# Designing a minibinder against MopA

The target was the molybdenum-pterin-binding protein MopA from Pseudomonadota.

Target sequence: MAMPRSTPPTAPRRAIRPRVYLEPDASVGPGKIDLLRRIDATRSISAAARSMGMSYKRAWQLVDALNRDIGAPVVATATGGRGGGGASLTERGRALVDRYAALEDRLNAAAAPELASLQALVRRTR

Starting binder: MTAREWLAEIMEDERLRYVPGYGEFEQFVRRWLAEHGRAELAEPVIEVDDRLAEAEEELDDDF

Backbone model:
């Protein structure tokens, strides 16, 4: 990934970050999942987009795509209520994030020997 | 301030958390700029966000 303009390095990523294709037509990659996690943490699509260096329009495009692909809302916007309006993950959205995390964890664990072999190709600096 | 800088200001407004979709965001931008006496900037500011989204779509390998 090309370094963003002047942004400091992000925390280390998982070695395998899968893009998953599910029937009939869903496509879920790590970027969509990261967006959902940040919406969950901030309760705000705007704040989530900013934290990822993503335009507001793109963030909504991704949420809308997930809603269509999953066939149910993954993000809900509360328009009223005490103390806590804003965006949140639905039950389906939280399940998606949790199950993707479990899949990612299992793939990284299962592929540990191959990942180590790939890591051995990277030039060491001492 | 440039249109991009105005967009950044608008994106900080806490009221955005209650906007339920992108169409409503465009209405929010127009209202916000009118409140600040800069209604004439609505199209340039919205266009910045549109152009950013287009560029990001082209780089969308991780999504």
């Amino acid at each position: 990934m090309a370094m963003p303009r002047s942004t400091p390095p992000t925390a280390p990523r998982r070695a395998i970050r899968p893009r998953v294709y599910l029937e009939p037509d869903a496509s879920v990659g790590p970027g969509k999942i990261d967006l959902l996690r940040r919406i969950d943490a901030t309760r705000s699509i705007s704040a989530a987009a900013r934290s990822m260096g993503m335009s507001y329009k793109r963030a909504w495009q991704l949420v809308d795509a997930l809603n269509r692909d999953i066939g149910a809302p993954v993000v809900a916007t509360a328009t009223g209520g005490r103390g806590g309006g804003g965006a949140s993950l639905t039950e389906r959205g939280r399940a998606l994030v949790d199950r993707y995390a479990a899949l990612e964890d299992r793939l990284n664990a299962a592929a540990a020997p191959e990942l180590a072999s790939l890591q051995a190709l990277v030039r060491r600096t001492r | 301030m440039t249109a991009r800088e105005w967009l950044a200001e608008i994106m900080e407004d806490e009221r955005l958390r209650y906007v339920p979709g992108y169409g409503e965001f465009e209405q929010f931008v127009r209202r916000w700029l009118a409140e600040h006496g800069r209604a004439e900037l609505a199209e340039p500011v919205i266009e910045v966000d549109d152009r950013l989204a287009e560029a990001e779509e082209e780089l969308d390998d991780d999504f």

All structures and effects here were computed rather than measured, so they are plausible but untested predictions.

## 1. Phe25 to Gln, Asp60 to Glu, Phe63 to Trp

On the binder, Phe25 rested against target Tyr56, Asp60 formed a salt bridge with target Arg58, and the terminal Phe63 lay across target Gly31, Lys32, Met54 and Leu62.

Checked in silico, this mutant looked like a large downgrade from the starting design. It had no reliable docked position, so no single substitution could be blamed.

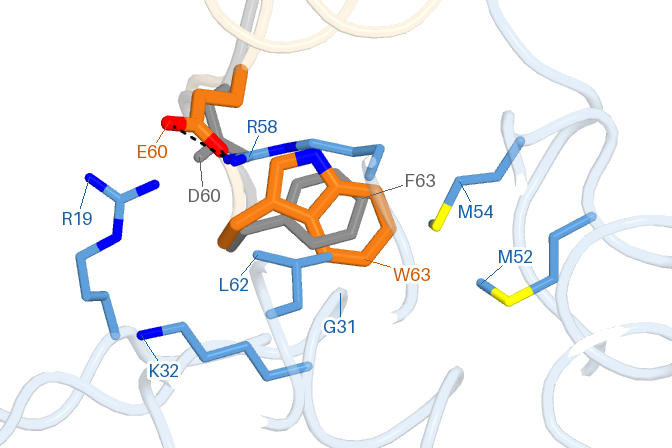
Phe63 to Trp and Asp60 to Glu near target Lys32, Met54 and Arg58, with old side chains gray, new ones orange and target residues blue. These views use one predicted model apiece and draw its polar contacts as dashes; the text counts only contacts that most of the models share.

## 2. Met11 to Gly, Glu56 to Leu, Phe63 to Tyr

Met11, in the binder's first helix, touched target Ser46, Arg50 and Tyr56. Glu56, in the third, hydrogen-bonded to target Ser55, and Phe63 covered the patch around target Met54.

With these substitutions, predicted association seemed to deteriorate sharply, and the model found no convincing complex. Glycine removes packing surface and leucine cannot form side-chain hydrogen bonds, though neither change was tested alone.

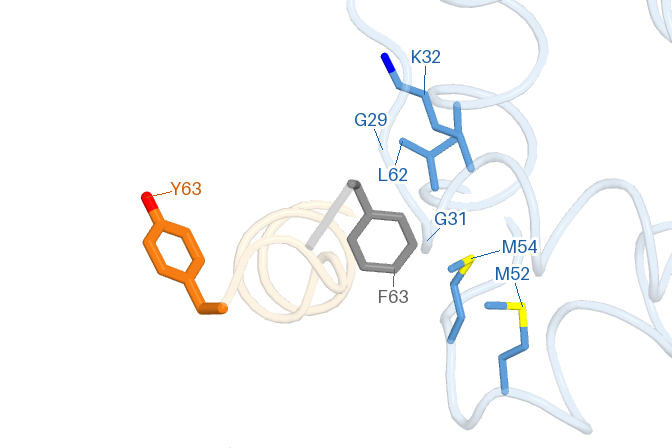
Phe63 to Tyr, laid onto the earlier pose, near target Gly31, Lys32, Met54 and Leu62.

## 3. Leu16 to Glu, Asp49 to Glu, Leu52 to Asn

The binder's loop residue Leu16 leaned on target Ser46. In its third helix, Asp49 hydrogen-bonded to the backbone of target Tyr56 and Lys57, while Leu52 grazed target Ser55.

Think of this trio as a predicted downgrade to binding. Glu49 kept the hydrogen bonds but stopped packing against Tyr56, and Asn52 stayed peripheral. Both Glu16 and Met11 lost contact with target Ser46, so a charge at position 16 may have unsettled that patch.

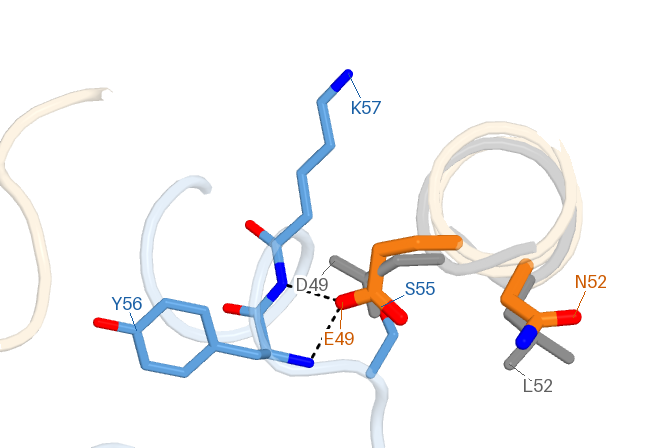
Asp49 to Glu and Leu52 to Asn beside target Ser55, Tyr56 and Lys57.

## 4. Tyr22 to Ile

Tyr22, in the binder's second helix, packed against target Tyr56, Lys57 and Trp60.

The computed binding call was a loss. Isoleucine still touched Tyr56 and Lys57 but no longer Trp60, suggesting that it took the longer, flatter ring to span all three.

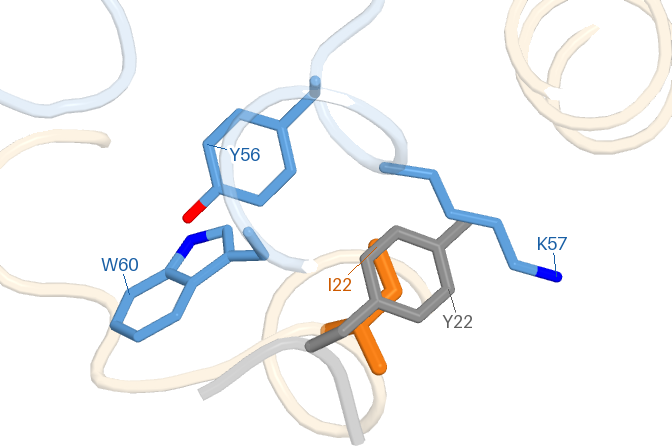
Tyr22 to Ile against target Tyr56, Lys57 and Trp60.

## 5. Glu57 to Lys

Glu57, in the binder's third helix, lay against target Arg58.

In silico, the charge reversal looked like a wash for binding and was not kept. Lysine packed against Arg58 too, so the contact probably depended more on the side chain's carbon stem than on its charge.

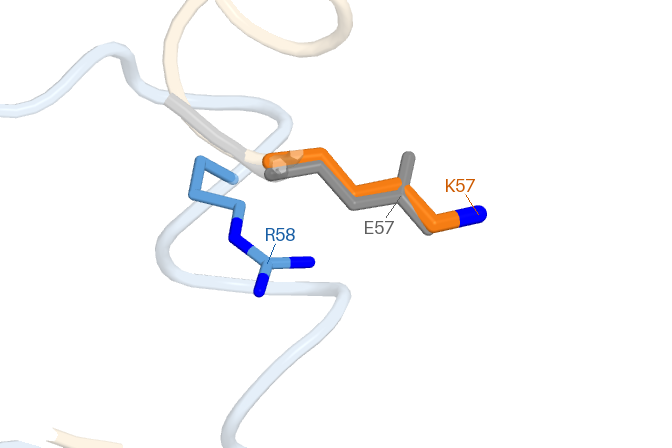
Glu57 to Lys beside target Arg58.

## 6. Val19 to Ser

Val19, in the loop between the binder's first two helices, only brushed target Tyr56, Trp60 and Thr77.

With serine there, modelled association seemed to weaken. Ser19 gained a hydrogen bond to target Tyr56, but binder Met11 lost its bond to target Ser46, and binder Tyr18 left target Gly86. Valine may have helped shape the loop.

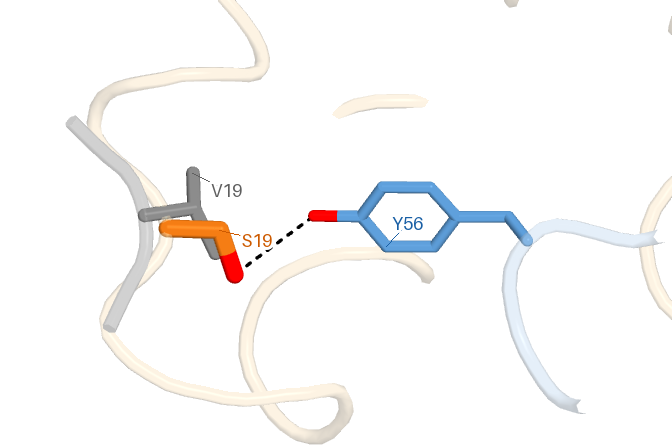
Val19 to Ser next to target Tyr56.

## 7. Leu52 to Asn

Binder Leu52 made only glancing contact with target Ser55.

Taken alone, this substitution was predicted to be neutral for binding and was left behind. Asparagine touched Ser55 just as lightly. The loss in mutant 3 therefore probably involved Glu16, Glu49 or both.

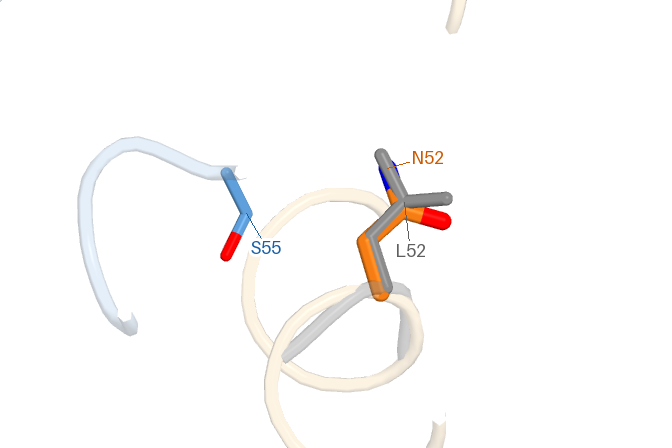
Leu52 to Asn near target Ser55.

## 8. Phe25 to Trp

Phe25, in the binder's second helix, sat against target Tyr56.

The predicted call for binding was a loss. Tryptophan still met Tyr56, but binder Arg17 and Tyr18 came away from target Gly86, and Met11 lost its bond to target Ser46. The larger ring perhaps nudged its neighbours out of place.

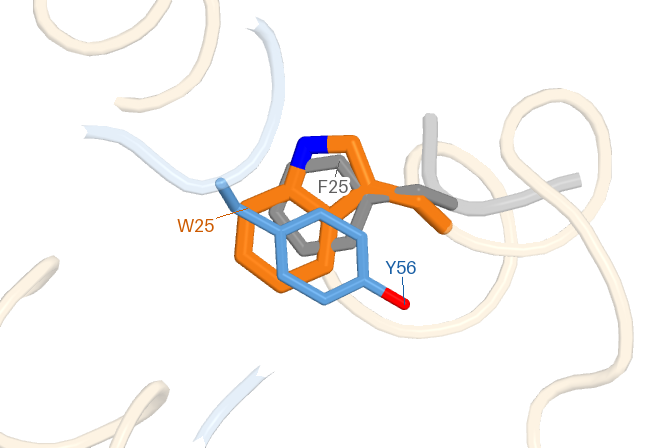
Phe25 to Trp against target Tyr56.

## 9. Met11 to Lys, Tyr18 to Asn, Phe63 to Leu

Binder Met11 packed on target Ser46, Arg50 and Tyr56, the loop residue Tyr18 on target Gly85 and Gly86, and Phe63 on the patch around target Met54.

Checked computationally, the mutant looked like a major downgrade. Lys11 kept a backbone bond to Ser46 but none of the packing, Asn18 merely skimmed the target, and Leu63 lost Lys32 and Met54. Lysine may also have been unwelcome near the positive Arg50, but the effects could not be separated.

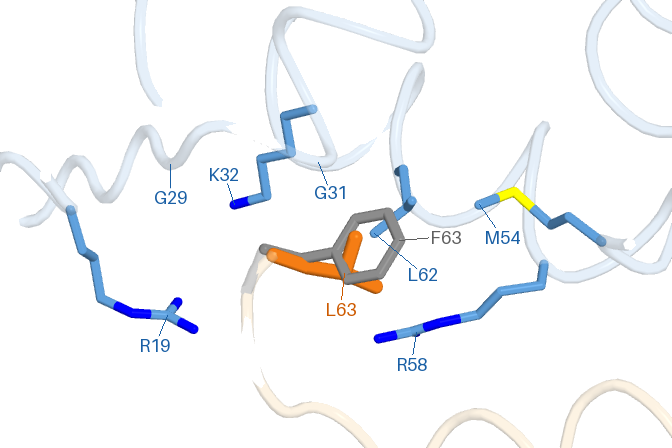
Phe63 to Leu near target Gly31, Lys32, Met54 and Leu62.

## 10. Gly21 to Met, Glu57 to Tyr, Asp61 to Gln

The binder's loop residue Gly21 grazed target Trp60, Glu57 touched target Arg58, and the backbone of Asp61, in the tail, bonded to target Arg19.

With all three changed, predicted association seemed to hold, and the starting design remained the running best. Met21 and Tyr57 kept the old contacts, while Gln61 had no lasting partner. New contacts from binder Pro20 to target Thr77 and Thr79 may have offset the losses. These included the Met11 bond to target Ser46, so losing that bond did not always bring a downgrade.

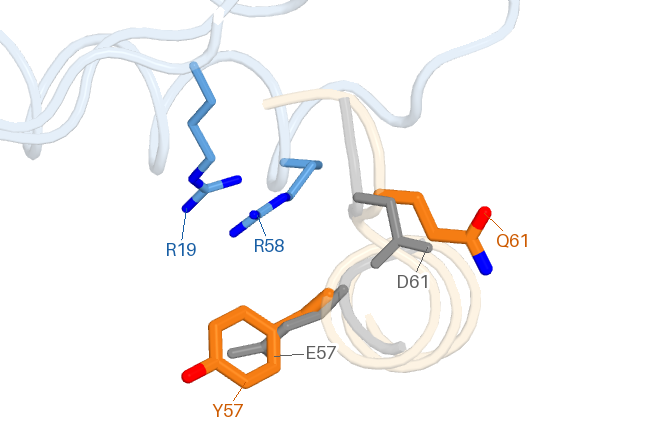
Asp61 to Gln and Glu57 to Tyr near target Arg19 and Arg58.

## 11. Glu56 to Gln

Binder Glu56 packed against target Met54, Ser55 and Arg58, hydrogen-bonding to both the side chain and backbone of Ser55.

Think of this one as a predicted upgrade to binding; it became the running best. Gln56 bonded to the backbone of target Gly53 as well as Ser55, and binder Glu57 gained a bond to target Gln61. An amide can donate a hydrogen bond to a backbone carbonyl, which a charged carboxylate cannot, and that likely suited this loop.

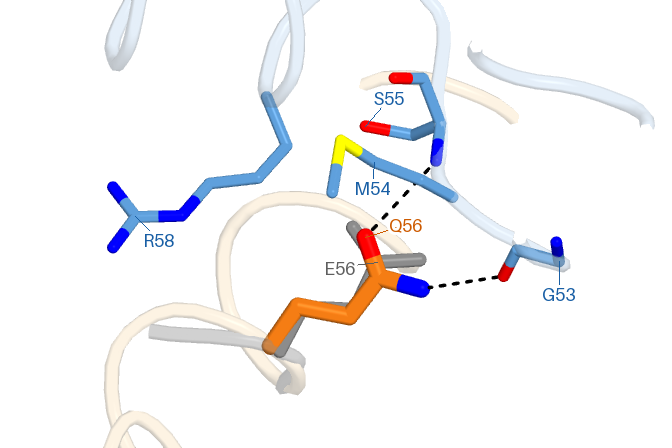
Glu56 to Gln among target Gly53, Met54, Ser55 and Arg58.

## 12. Phe63 to Asp

In the running best, Phe63 packed on target Gly31, Lys32, Met52, Met54 and Leu62, with a backbone bond to target Gly29.

The modelled binding call was no change, so the substitution was set aside. Aspartate gave up the packing, kept the backbone bond and formed a salt bridge with target Arg19. The trade was apparently even, suggesting that the ring was dispensable.

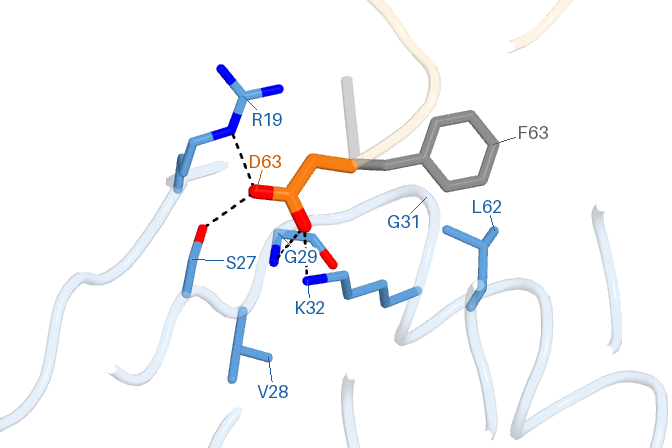
Phe63 to Asp near target Arg19, Gly29, Gly31 and Lys32.

## 13. Tyr18 to Pro, Leu59 to Val, Phe63 to Asp

Binder Tyr18 lay on target Gly85 and Gly86, Leu59 in the third helix had no steady target partner, and Phe63 covered its largely hydrophobic patch.

In silico, this looked like an upgrade, and all three substitutions joined Gln56 in the running best. Pro18 made a backbone bond to target Thr77 and packed on target Thr79 and Gly85. Val59 stayed clear of the target, and Asp63 only brushed target Arg19. Since Asp63 alone had been neutral, a loop stiffened by proline was a plausible cause, though proline was never tested separately.

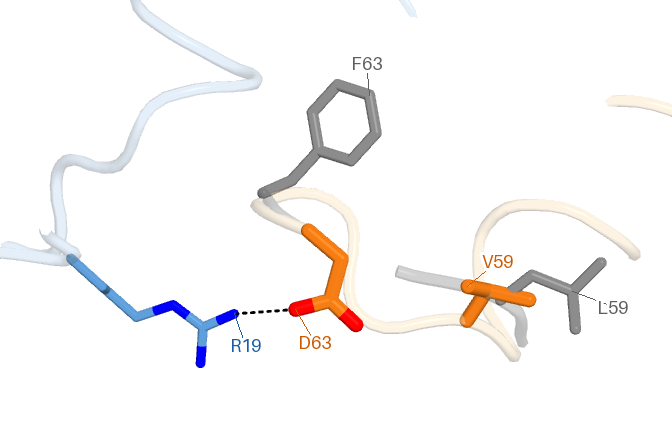
Phe63 to Asp and Leu59 to Val near target Arg19, with the old binder laid onto the new pose.

## 14. Met11 to Tyr, Pro18 to Leu, Ala53 to Leu

Binder Met11 still touched target Ser46, Arg50 and Tyr56, Pro18 bonded to target Thr77, and Ala53 in the third helix nestled against target Lys57 and Arg58.

With these substitutions, predicted association deteriorated badly against the running best, and no trustworthy complex emerged. Crowding at position 11 or 53, or a looser loop, could each have contributed.

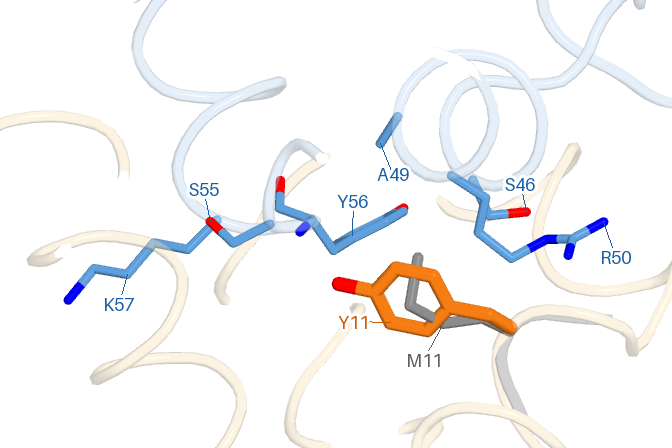
Met11 to Tyr, laid onto the earlier pose, near target Ser46, Arg50 and Tyr56.

## 15. Leu52 to Gln

In the running best, Leu52 packed against target Ser55.

This was predicted to be a neutral substitution for binding and was not carried forward. Glutamine kept the packing and added a hydrogen bond to the backbone of target Gly53. At such a tolerant edge position, the bond may simply have replaced one with water.

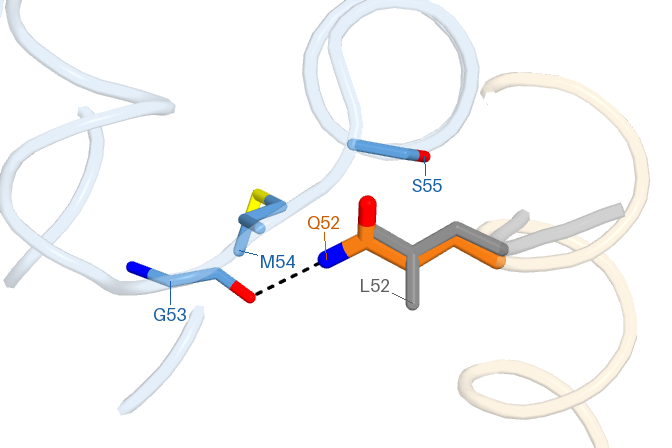
Leu52 to Gln beside target Gly53, Met54 and Ser55.

## 16. Pro20 to Ile

Pro20, in the loop after the binder's first helix, made only faint contact with target Trp60 and Thr77.

The computed binding call was a gain, and Ile20 was kept. It packed against target Ile45, Ala76 and Ala87. Binder Arg17 gave up its bond to target Thr42 but paired backbones with Ala87, and the Val19 backbone bonded to target Tyr56. Isoleucine probably filled a hydrophobic hollow that proline had not reached, reseating the loop.

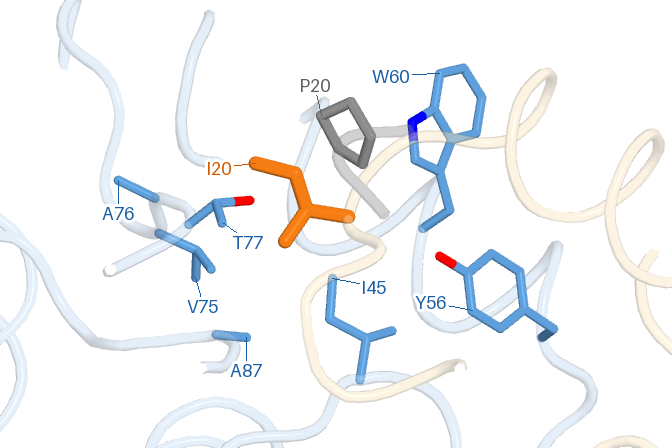
Pro20 to Ile among target Ile45, Tyr56, Trp60, Ala76 and Ala87.

## The best design and what MopA appears to want

Mutant 16 was the best overall, carrying Pro18, Ile20, Gln56, Val59 and Asp63. Its predicted binding was far better than the starting design's, and its interface was modelled with confidence.

Final binder: MTAREWLAEIMEDERLRPVIGYGEFEQFVRRWLAEHGRAELAEPVIEVDDRLAEAQEEVDDDD

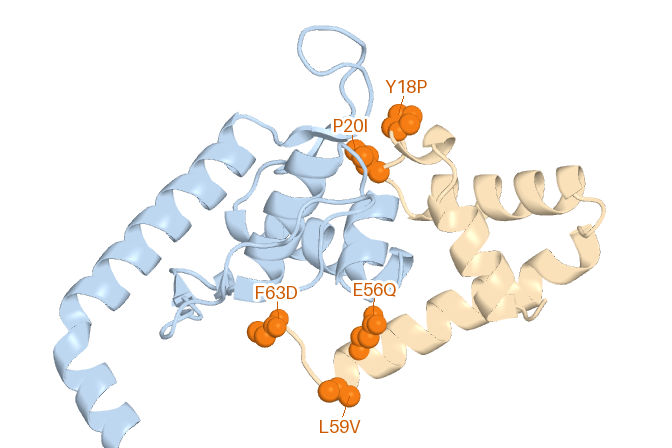
The whole final complex, with the target pale blue, the binder pale orange and side chains that differ from the start as orange spheres.

The predictions favored surrounding target Tyr56 with binder Met11, Tyr22 and Phe25, with the Tyr22 ring also reaching target Trp60. Met11 was replaced only in combinations, but each fared much worse. In the binder's loop, they favored a branched hydrophobic residue at 20 facing target Ile45, Ala76 and Ala87, valine at 19 and, less certainly, leucine at 16 and proline at 18.

Along the third helix, the favored design had a neutral amide at 56 for the backbone of target Gly53 and Ser55. It retained Asp49 against the backbone of target Tyr56 and Lys57, Asp50 paired with that lysine, and a small Ala53, though none of these three was changed alone. Binder positions 52 and 57 were tolerant, and 63 did not need a ring.

The predictions argued against trimming Tyr22 to isoleucine, enlarging Phe25 to tryptophan or putting serine at 19, and against assuming that an extra hydrogen bond makes a better binder.